# Side-chain changes in a nanobody modelled against an Aha1-like domain

The target was a bacterial protein annotated as containing an Activator of Hsp90 ATPase homologue 1/2-like C-terminal domain.

Target sequence: MTETKSIVVERLIPYSAEKIWRALTVPALVGEWLMQNDFAAQEGHRFTFRATPVPGWSGVTNCMVLKVEAPRLLAYSWGDGTESDSGLKTVVTWLLTPEGMATRVRMEQSGFRPADERGYIGMGSGWPRILERLEQVTSKQT

Starting nanobody (VHH): QVQLVETGGGLVQPGGSLRLSCTASGFILSDAATTWYRQAPGKQRELVAVIGSGTGNTNYTDSVRGRFTISRDNTKNMVYLQMNSLKPEDTAVYYCNVFNYNSWGQGTQVTVSS

Here is the predicted structure of the unmutated complex.
């Protein structure tokens, strides 16, 4: 059995799950808080995240939508395991839980193998700021 | 390790104002969302107001919107709840909390009575 690790980040965002869901699923909004993309909320849809290449990453992450239960649950693969630039084969899962007029937003990225330690540390340090940007994008939409 | 203390409650007439304060030791309040809850006798604890981590975005339950204002002073590491136009139904113990910490203070009693 291969042991894997998960990154879990939670944030209480002072908006409804429906408003946050829009920020998670509209490609132009996702581009504001995360990366350029061709996302669509359809299970089985293949898409990419794209940014300026950096050492160890081509600037392209291959993804596929795994689960869509609006406005509560969104999951997609992050990486396809190829030895191109990252080698990751993980799953990002977003869970939105209403708490009064706010929403508990839980992001889990699962499937980091022992060989993925550098990516695990790097992404773990980056996701909290990304969720802060998600809130900022959410706050600007009506 | 986080210690949260609520102050500023009291007895006030309807239409009056109070300002509640939330202070913390061992934590920077801007690093997580800060919430105010209240619990009236015989009722469930309810979320009243929230201020977002770092962003300063706010939201309120409908019954206090326009009357209560949550704010944060990062230089003093304090969060406030300004309560204006108080009504008898605002009578409750008020608690501040910080997202993802499982610690509740004693709260501060607000009583609105003529």
């Amino acid at each position: 059995m291969t042991e894997t690790k998960s990154i879990v980040v939670e944030r209480l965002i002072p908006y409804s799950a429906e408003k946050i869901w829009r920020a998670l699923t509209v490609p132009a909004l996702v581009g504001e808080w995360l990366m350029q993309n061709d996302f669509a909320a359809q299970e089985g849809h293949r898409f990419t995240f794209r940014a300026t290449p950096v050492p160890g990453w081509s600037g392209v992450t291959n993804c596929m939508v795994l689960k869509v239960e609006a406005p509560r649950l969104l999951a997609y693969s992050w990486g396809d395991g190829t030895e191109s630039d990252s080698g990751l084969k993980t799953v990002v899962t977003w869970l939105l839980t209403p708490e009064g007029m706010a929403t508990r937003v839980r992001m889990e990225q699962s499937g980091f193998r022992p060989a993925d330690e550098r990516g695990y540390i790097g992404m773990g340090s980056g996701w909290p700021r990304i969720l802060e940007r998600l809130e900022q994008v959410t706050s600007k939409q009506t | 390790q986080v210690q949260l203390v609520e102050t500023g409650g009291g007895l006030v007439q309807p239409g009056g104002s109070l300002r509640l304060s939330c202070t913390a030791s061992g934590f920077i309040l801007s690093d997580a969302a800060t919430t105010w809850y209240r619990q009236a006798p015989g009722k469930q604890r309810e979320l009243v107001a929230v201020i977002g981590s770092g962003t300063g975005n706010t939201n309120y339950t409908d019954s206090v919107r326009g009357r209560f204002t949550i704010s944060r002073d990062n230089t003093k590491n304090m969060v406030y709840l300004q309560m204006n136009s108080l009504k008898p139904e605002d009578t409750a113990v008020y608690y501040c909390n910080v997202f993802n910490y499982n610690s509740w203070g004693q709260g501060t009693q607000v009583t609105v009575s003529s």

The site spanned the target's strand residues E10, R11, L12, E99, A102 and R104, loop residues P14, Y15, G100 and M101, and helix residues E132, E135, Q136 and S139. Numbering runs sequentially along each chain rather than following an antibody scheme.

All structures and binding changes here came from a computer model's assessment of each variant, not from measurement. Each variant was made from the best design so far, called the reference, and compared with it.

## Variant 1: N57->H and F99->Y

The binder's N57, in CDR2, lay against the target's Y15 and E135 and hydrogen-bonded to E135. Its F99, in CDR3, rested on the target's E10, R11, L12 and R104. With both changed, predicted binding was far weaker. The model could not place the nanobody reliably, and this variant alone could not show which change was responsible.

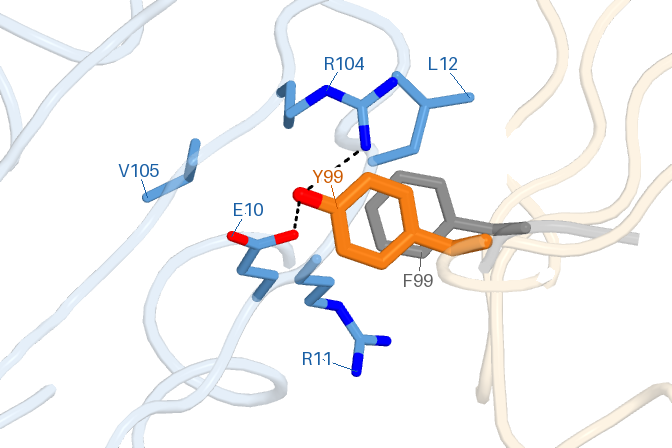
F99->Y near the target's E10, R11, L12 and R104, with the old side chain gray, the new one orange and target residues blue. Throughout, dashed lines are the polar contacts of just the one model drawn; some don't hold up in repeat predictions, and the text doesn't count them.

## Variant 2: N59->Y

The binder's N59, in CDR2, touched the target's P14 and M101 and hydrogen-bonded to the backbone of both. Tyrosine made predicted binding much weaker. No dependable pose emerged. A compact amide can link neighboring backbone groups, an arrangement that a long aromatic side chain probably could not reproduce.

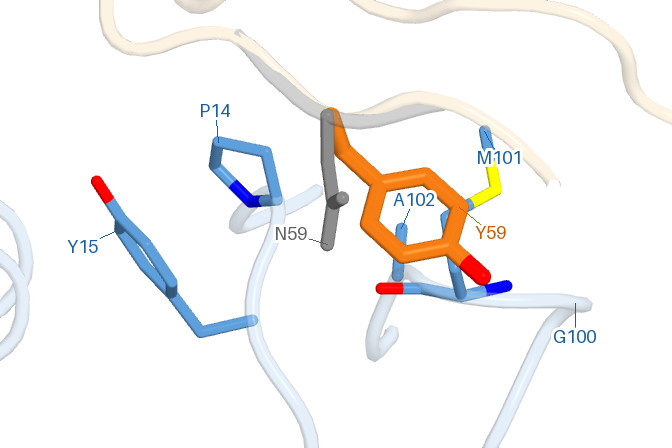
N59->Y, overlaid on the reference pose, beside the target's P14, Y15 and M101.

## Variant 3: N57->H

This time the binder's N57, which met the target's Y15 and E135, was changed alone. Predicted binding weakened sharply. The pose was again uncertain, so this change was sufficient to account for variant 1. Histidine can donate a hydrogen bond, but its ring may have been the wrong size or shape to reach E135 while fitting beside Y15.

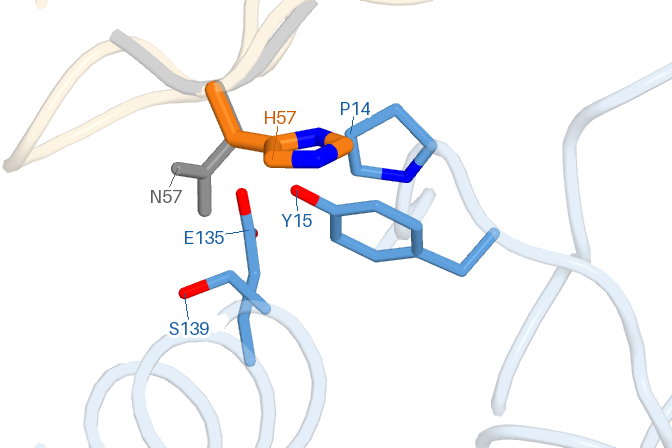
N57->H, overlaid on the reference pose, near the target's Y15 and E135.

## Variant 4: S53->R

The binder's S53, in CDR2, made a backbone hydrogen bond to the target's R11. Arginine gave far weaker predicted binding. The model found no convincing arrangement. A long side chain may have crowded this close approach, and its positive charge would also have sat near R11.

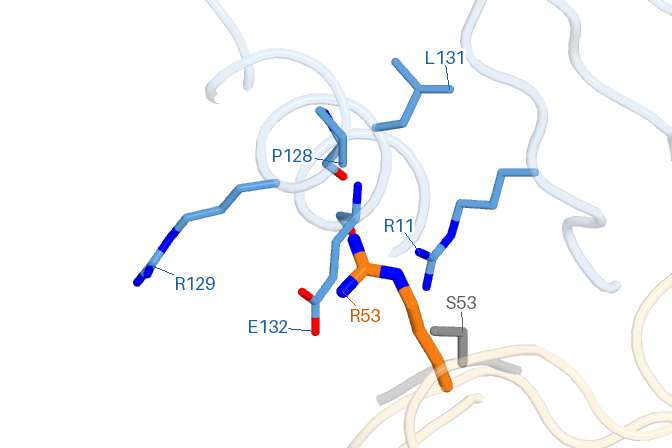
S53->R, overlaid on the reference pose, near the target's R11 and E132.

## Variant 5: G52->Y and N59->Y

The binder's G52, in CDR2, only grazed the target's E135, while N59 bonded to the backbone of P14 and M101. The two tyrosines left predicted binding much weaker. Docking was unreliable. Because N59->Y had done as much alone, little could be learned about position 52.

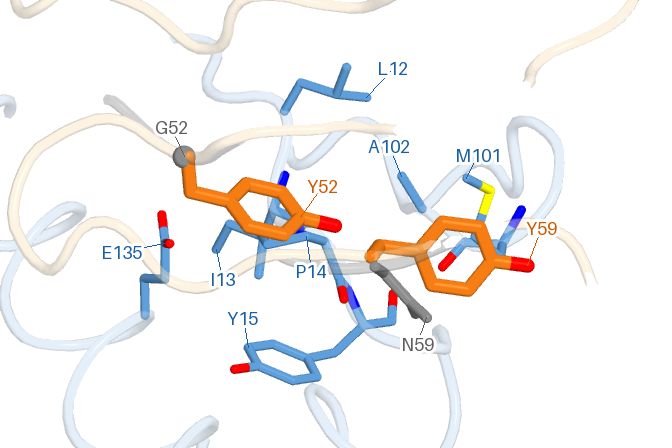
G52->Y and N59->Y, overlaid on the reference pose, near the target's P14, M101 and E135.

## Variant 6: N59->I

Isoleucine replaced the binder's amide that bonded to the target's P14 and M101. A large drop in predicted binding followed. There was no trustworthy pose to inspect. Isoleucine is much nearer to asparagine in size than tyrosine is, suggesting that the lost hydrogen bonding mattered, though its branching could also have interfered.

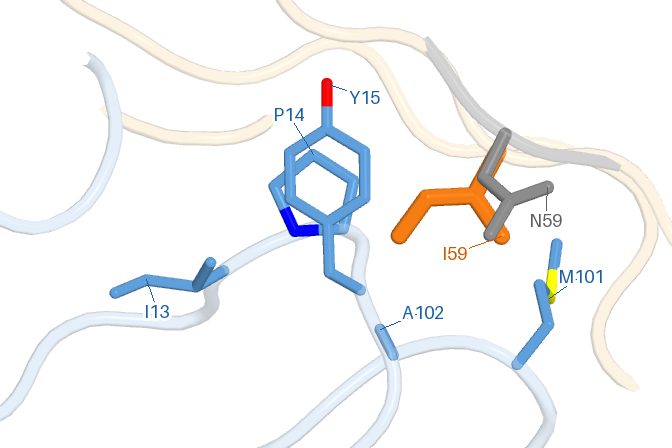
N59->I, overlaid on the reference pose, beside the target's P14 and M101.

## Variant 7: S53->L

Leucine took the place of the binder's S53, at the backbone bond to the target's R11. Predicted binding was far weaker. The nanobody's position was left unresolved. Since leucine is uncharged, bulk was a likelier shared explanation for this and the arginine result than repulsion.

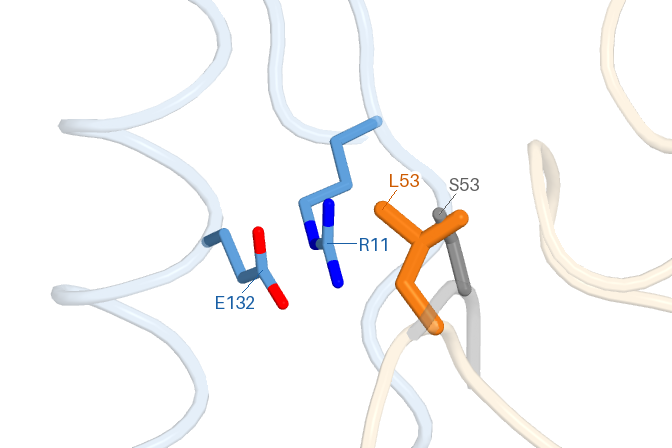
S53->L, overlaid on the reference pose, near the target's R11 and E132.

## Variant 8: N59->M

The binder's N59, held against the target's P14 and M101, became methionine. This too greatly weakened predicted binding. No clear pose was found. Even a flexible, unbranched side chain did not serve, supporting the inference that the position needed the amide's bonds to the target backbone.

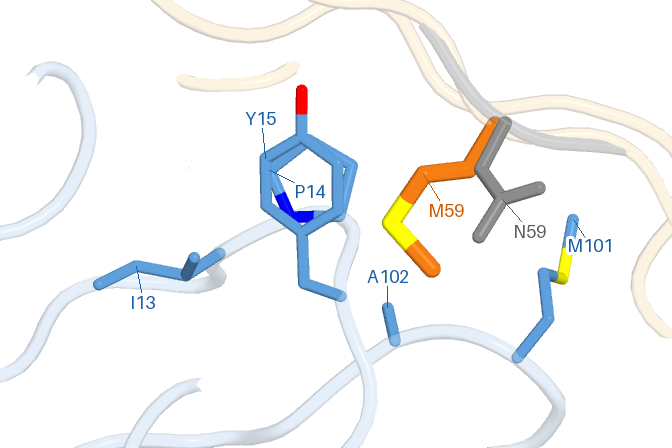
N59->M, overlaid on the reference pose, beside the target's P14 and M101.

## Variant 9: S53->G

Glycine removed the side chain from the binder's S53, whose link to the target's R11 was a backbone hydrogen bond. Predicted binding was stronger, and this variant became the reference. G53 kept that bond, so the serine hydroxyl was dispensable. The contacts did not explain the gain, but less bulk or a more flexible backbone may have let CDR2 settle more comfortably.

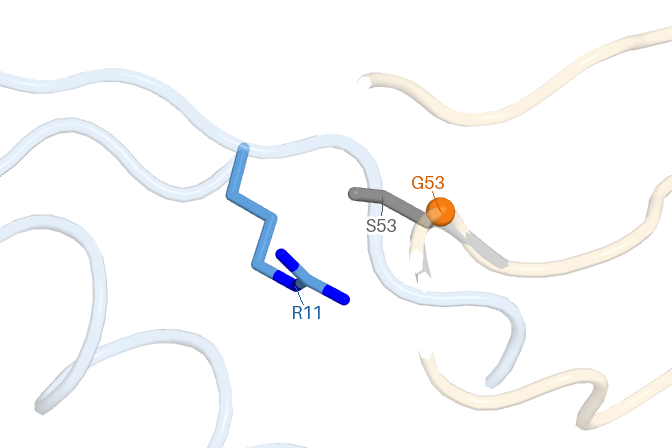
S53->G beside the target's R11.

## Variant 10: F99->Y

On the G53 reference, a hydroxyl was added to the binder's F99, the ring lying on the target's E10, R11, L12 and R104. The result was weaker predicted binding. Y99 hydrogen-bonded to E10 and R104 and still touched L12, but it lost contact with R11. The binder's neighboring N100 also lost its hydrogen bond to R104. In this setting, the new bonds apparently did not repay the rearrangement.

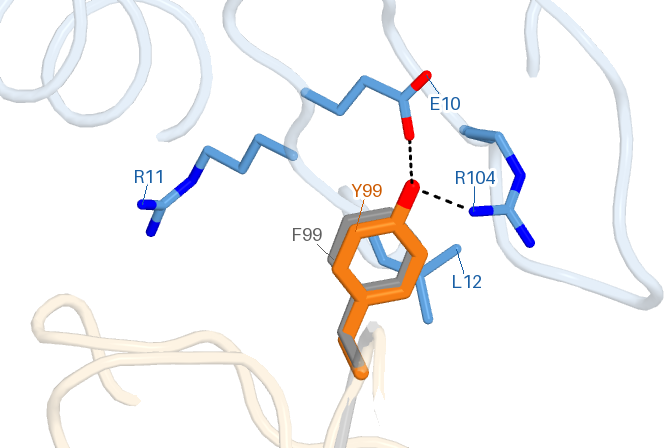
F99->Y among the target's E10, R11, L12 and R104.

## Variant 11: G53->R and N57->H

The binder's G53 made the backbone bond to the target's R11, and N57 met Y15 and E135. Changing both made predicted binding far weaker. The model gave no reliable complex. Arginine at 53 and histidine at 57 had each been damaging alone, and neither rescued the other.

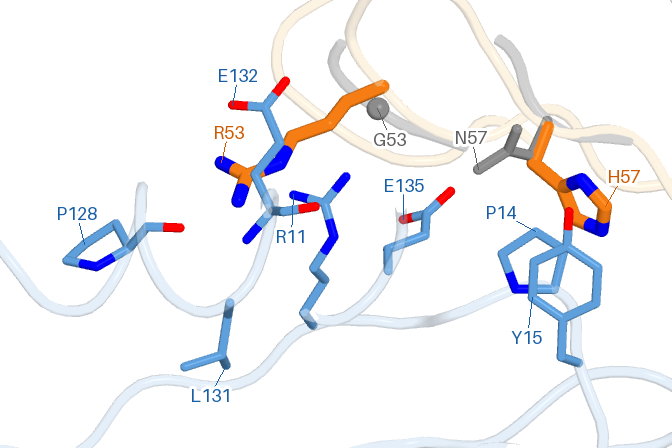
G53->R and N57->H, overlaid on the reference pose, near the target's R11, Y15 and E135.

## Variant 12: N57->H and F99->Y

The first pair of changes returned, now with G53 present, replacing the binder's contact with the target's Y15 and E135 and its ring over E10, R11, L12 and R104. Predicted binding fell steeply. The pose was uncertain. As F99->Y alone had cost less, histidine was probably the main cause.

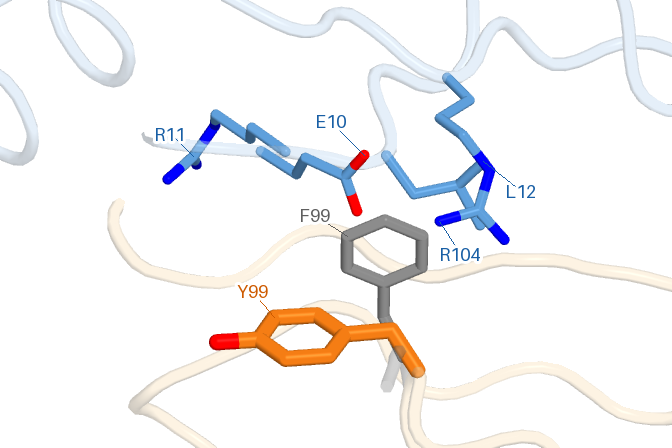
F99->Y, overlaid on the reference pose, near the target's E10, R11, L12 and R104.

## Variant 13: I28->T and N57->H

The binder's I28, in CDR1, had no lasting contact with the target, whereas N57 touched Y15 and bonded to E135. Together the changes gave much weaker predicted binding. The nanobody could not be placed with confidence. N57->H was the likely cause, leaving the effect of I28->T unknown.

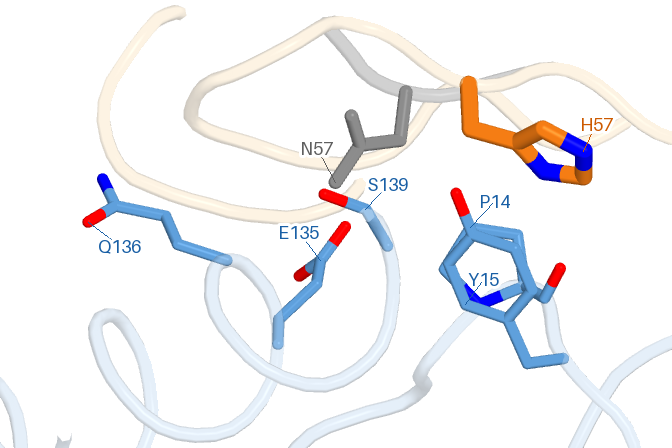
N57->H near the target's Y15, E135 and Q136.

## Variant 14: T55->M

In the reference, the binder's T55, in CDR2, hydrogen-bonded to the target's E135 and lay against E135 and Q136. With methionine, predicted binding was far weaker. M55 touched only Q136. Methionine has no hydroxyl to offer a carboxylate, and losing this hold on the helix probably explained the drop.

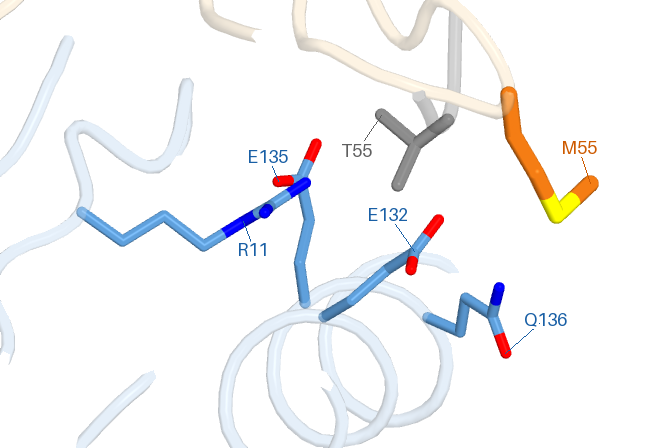
T55->M near the target's E132, E135 and Q136.

## Variant 15: G54->S and T58->S

Within the binder's CDR2, G54 brushed the target's E132 and T58 brushed P14. The two serines weakened predicted binding greatly. No settled pose remained, and such faint contacts did not explain why. The loop's shape may have depended on either residue, but the changes were never separated.

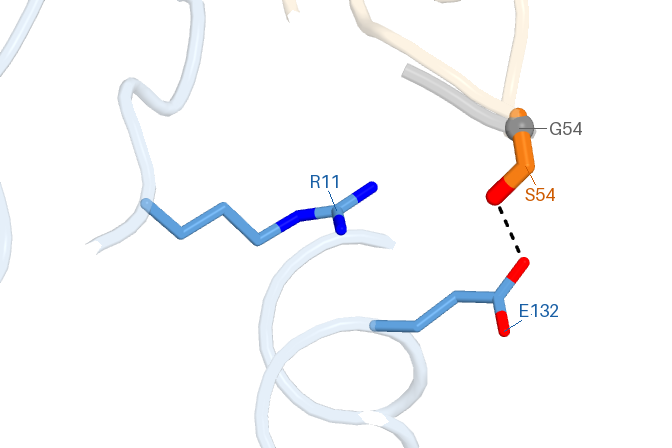
G54->S near the target's R11 and E132.

## Variant 16: N57->G and N59->E

Both of these binder asparagines made hydrogen bonds, N57 to the target's E135 and N59 to the backbone of P14 and M101. Predicted binding was much weaker without them. The docking was doubtful. Glycine has no side chain to reach E135, and a charged glutamate cannot donate a hydrogen bond as an amide does, so either could have been responsible.

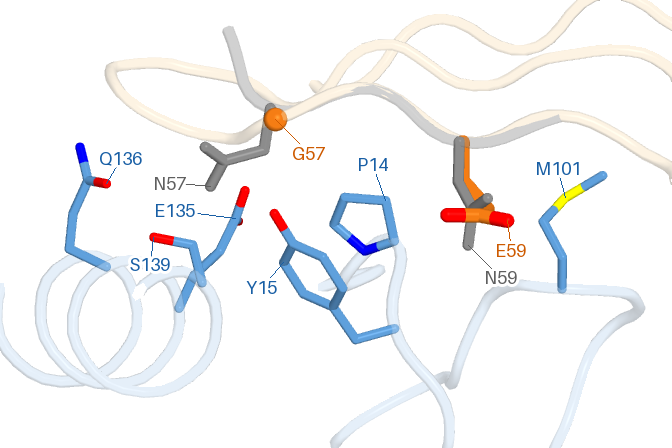
N57->G and N59->E, overlaid on the reference pose, near the target's P14, Y15, M101 and E135.

## Variant 17: F99->W

Tryptophan replaced the binder's phenylalanine on the target's E10, R11, L12 and R104. Far weaker binding was predicted. The model lost confidence in the pose. Tyrosine had at least remained seated here, so the broader double ring probably exceeded the space available.

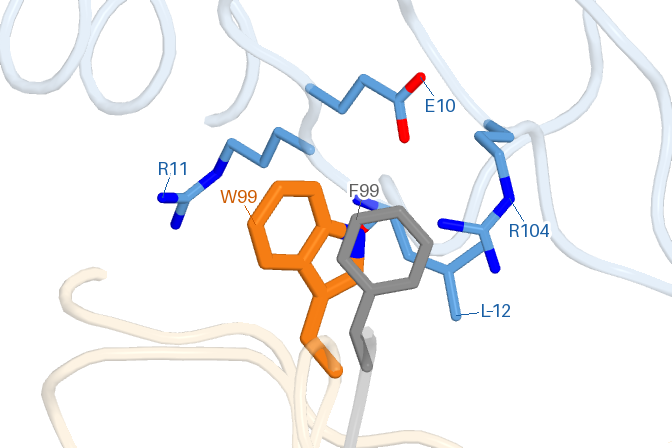
F99->W near the target's E10, R11, L12 and R104.

## Variant 18: D31->N and F99->Y

The binder's D31, in CDR1, made no consistent target contact, while F99 covered the target's E10, R11, L12 and R104. This pair gave stronger predicted binding and became the reference. Y99 hydrogen-bonded to E10 and kept all of the old ring's contacts, including R11, although the binder's N100 again lost its bond to R104.

Only D31->N distinguished this design from variant 10, yet N31 had no stable target contact either. Removing a negative charge may have helped near a glutamate-rich site, or may have shifted the loops. D31->N was never tried alone, so whether the tyrosine contributed remained open.

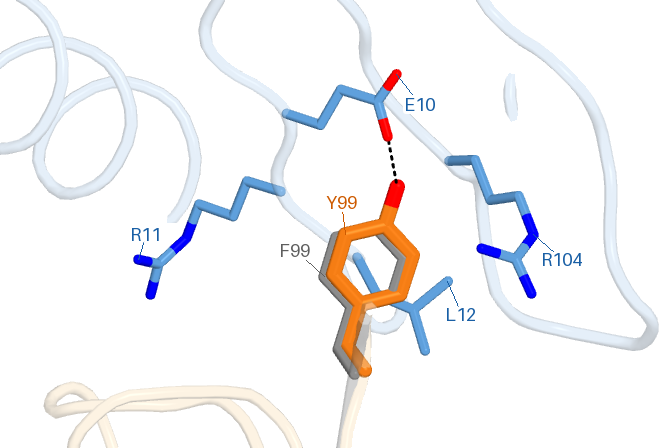
F99->Y with the target's E10, R11, L12 and R104.

## The resulting design

The best design overall was variant 18, carrying D31->N, S53->G and F99->Y. Its predicted binding was far stronger than that of the start, though the modelled interface was only moderately confident.

Final sequence: QVQLVETGGGLVQPGGSLRLSCTASGFILSNAATTWYRQAPGKQRELVAVIGGGTGNTNYTDSVRGRFTISRDNTKNMVYLQMNSLKPEDTAVYYCNVYNYNSWGQGTQVTVSS

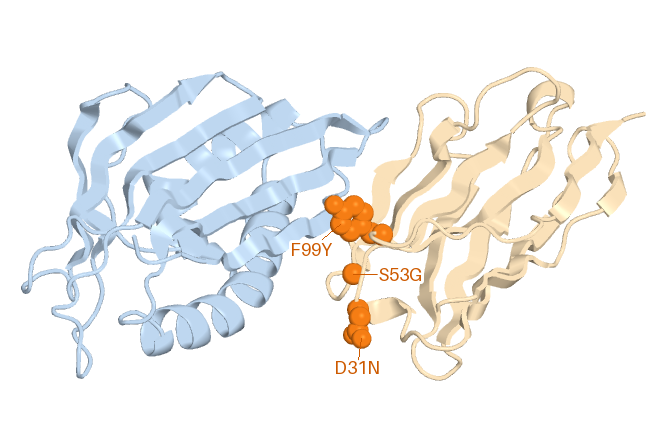
The whole final complex, with the target pale blue, the binder pale orange and side chains that differ from the start as orange spheres.

## What this target wants from a binder

The predictions favored short polar side chains in the binder's CDR2: T55 and N57 bonding to the target's E135, and N59 bonding to the backbone of P14 and M101. They favored glycine at binder position 53, which kept the backbone bond to the target's R11. At binder position 99 they favored a single aromatic ring over E10, R11, L12 and R104, with tyrosine preferred only in the company of N31.

Around this core, the binder's A33, V50 and L47 made nonpolar contacts with the target's L12, P14 and M101 respectively, and its Y37 hydrogen-bonded to the target's E99. None of these was varied.

The predictions argued against bulk at binder position 53, methionine at 55, histidine at 57, aromatic or nonpolar replacements at 59, tryptophan at 99, and serines at 54 and 58 together. Overall, they favored preserving CDR2's compact hydrogen-bonding pattern over enlarging its side chains.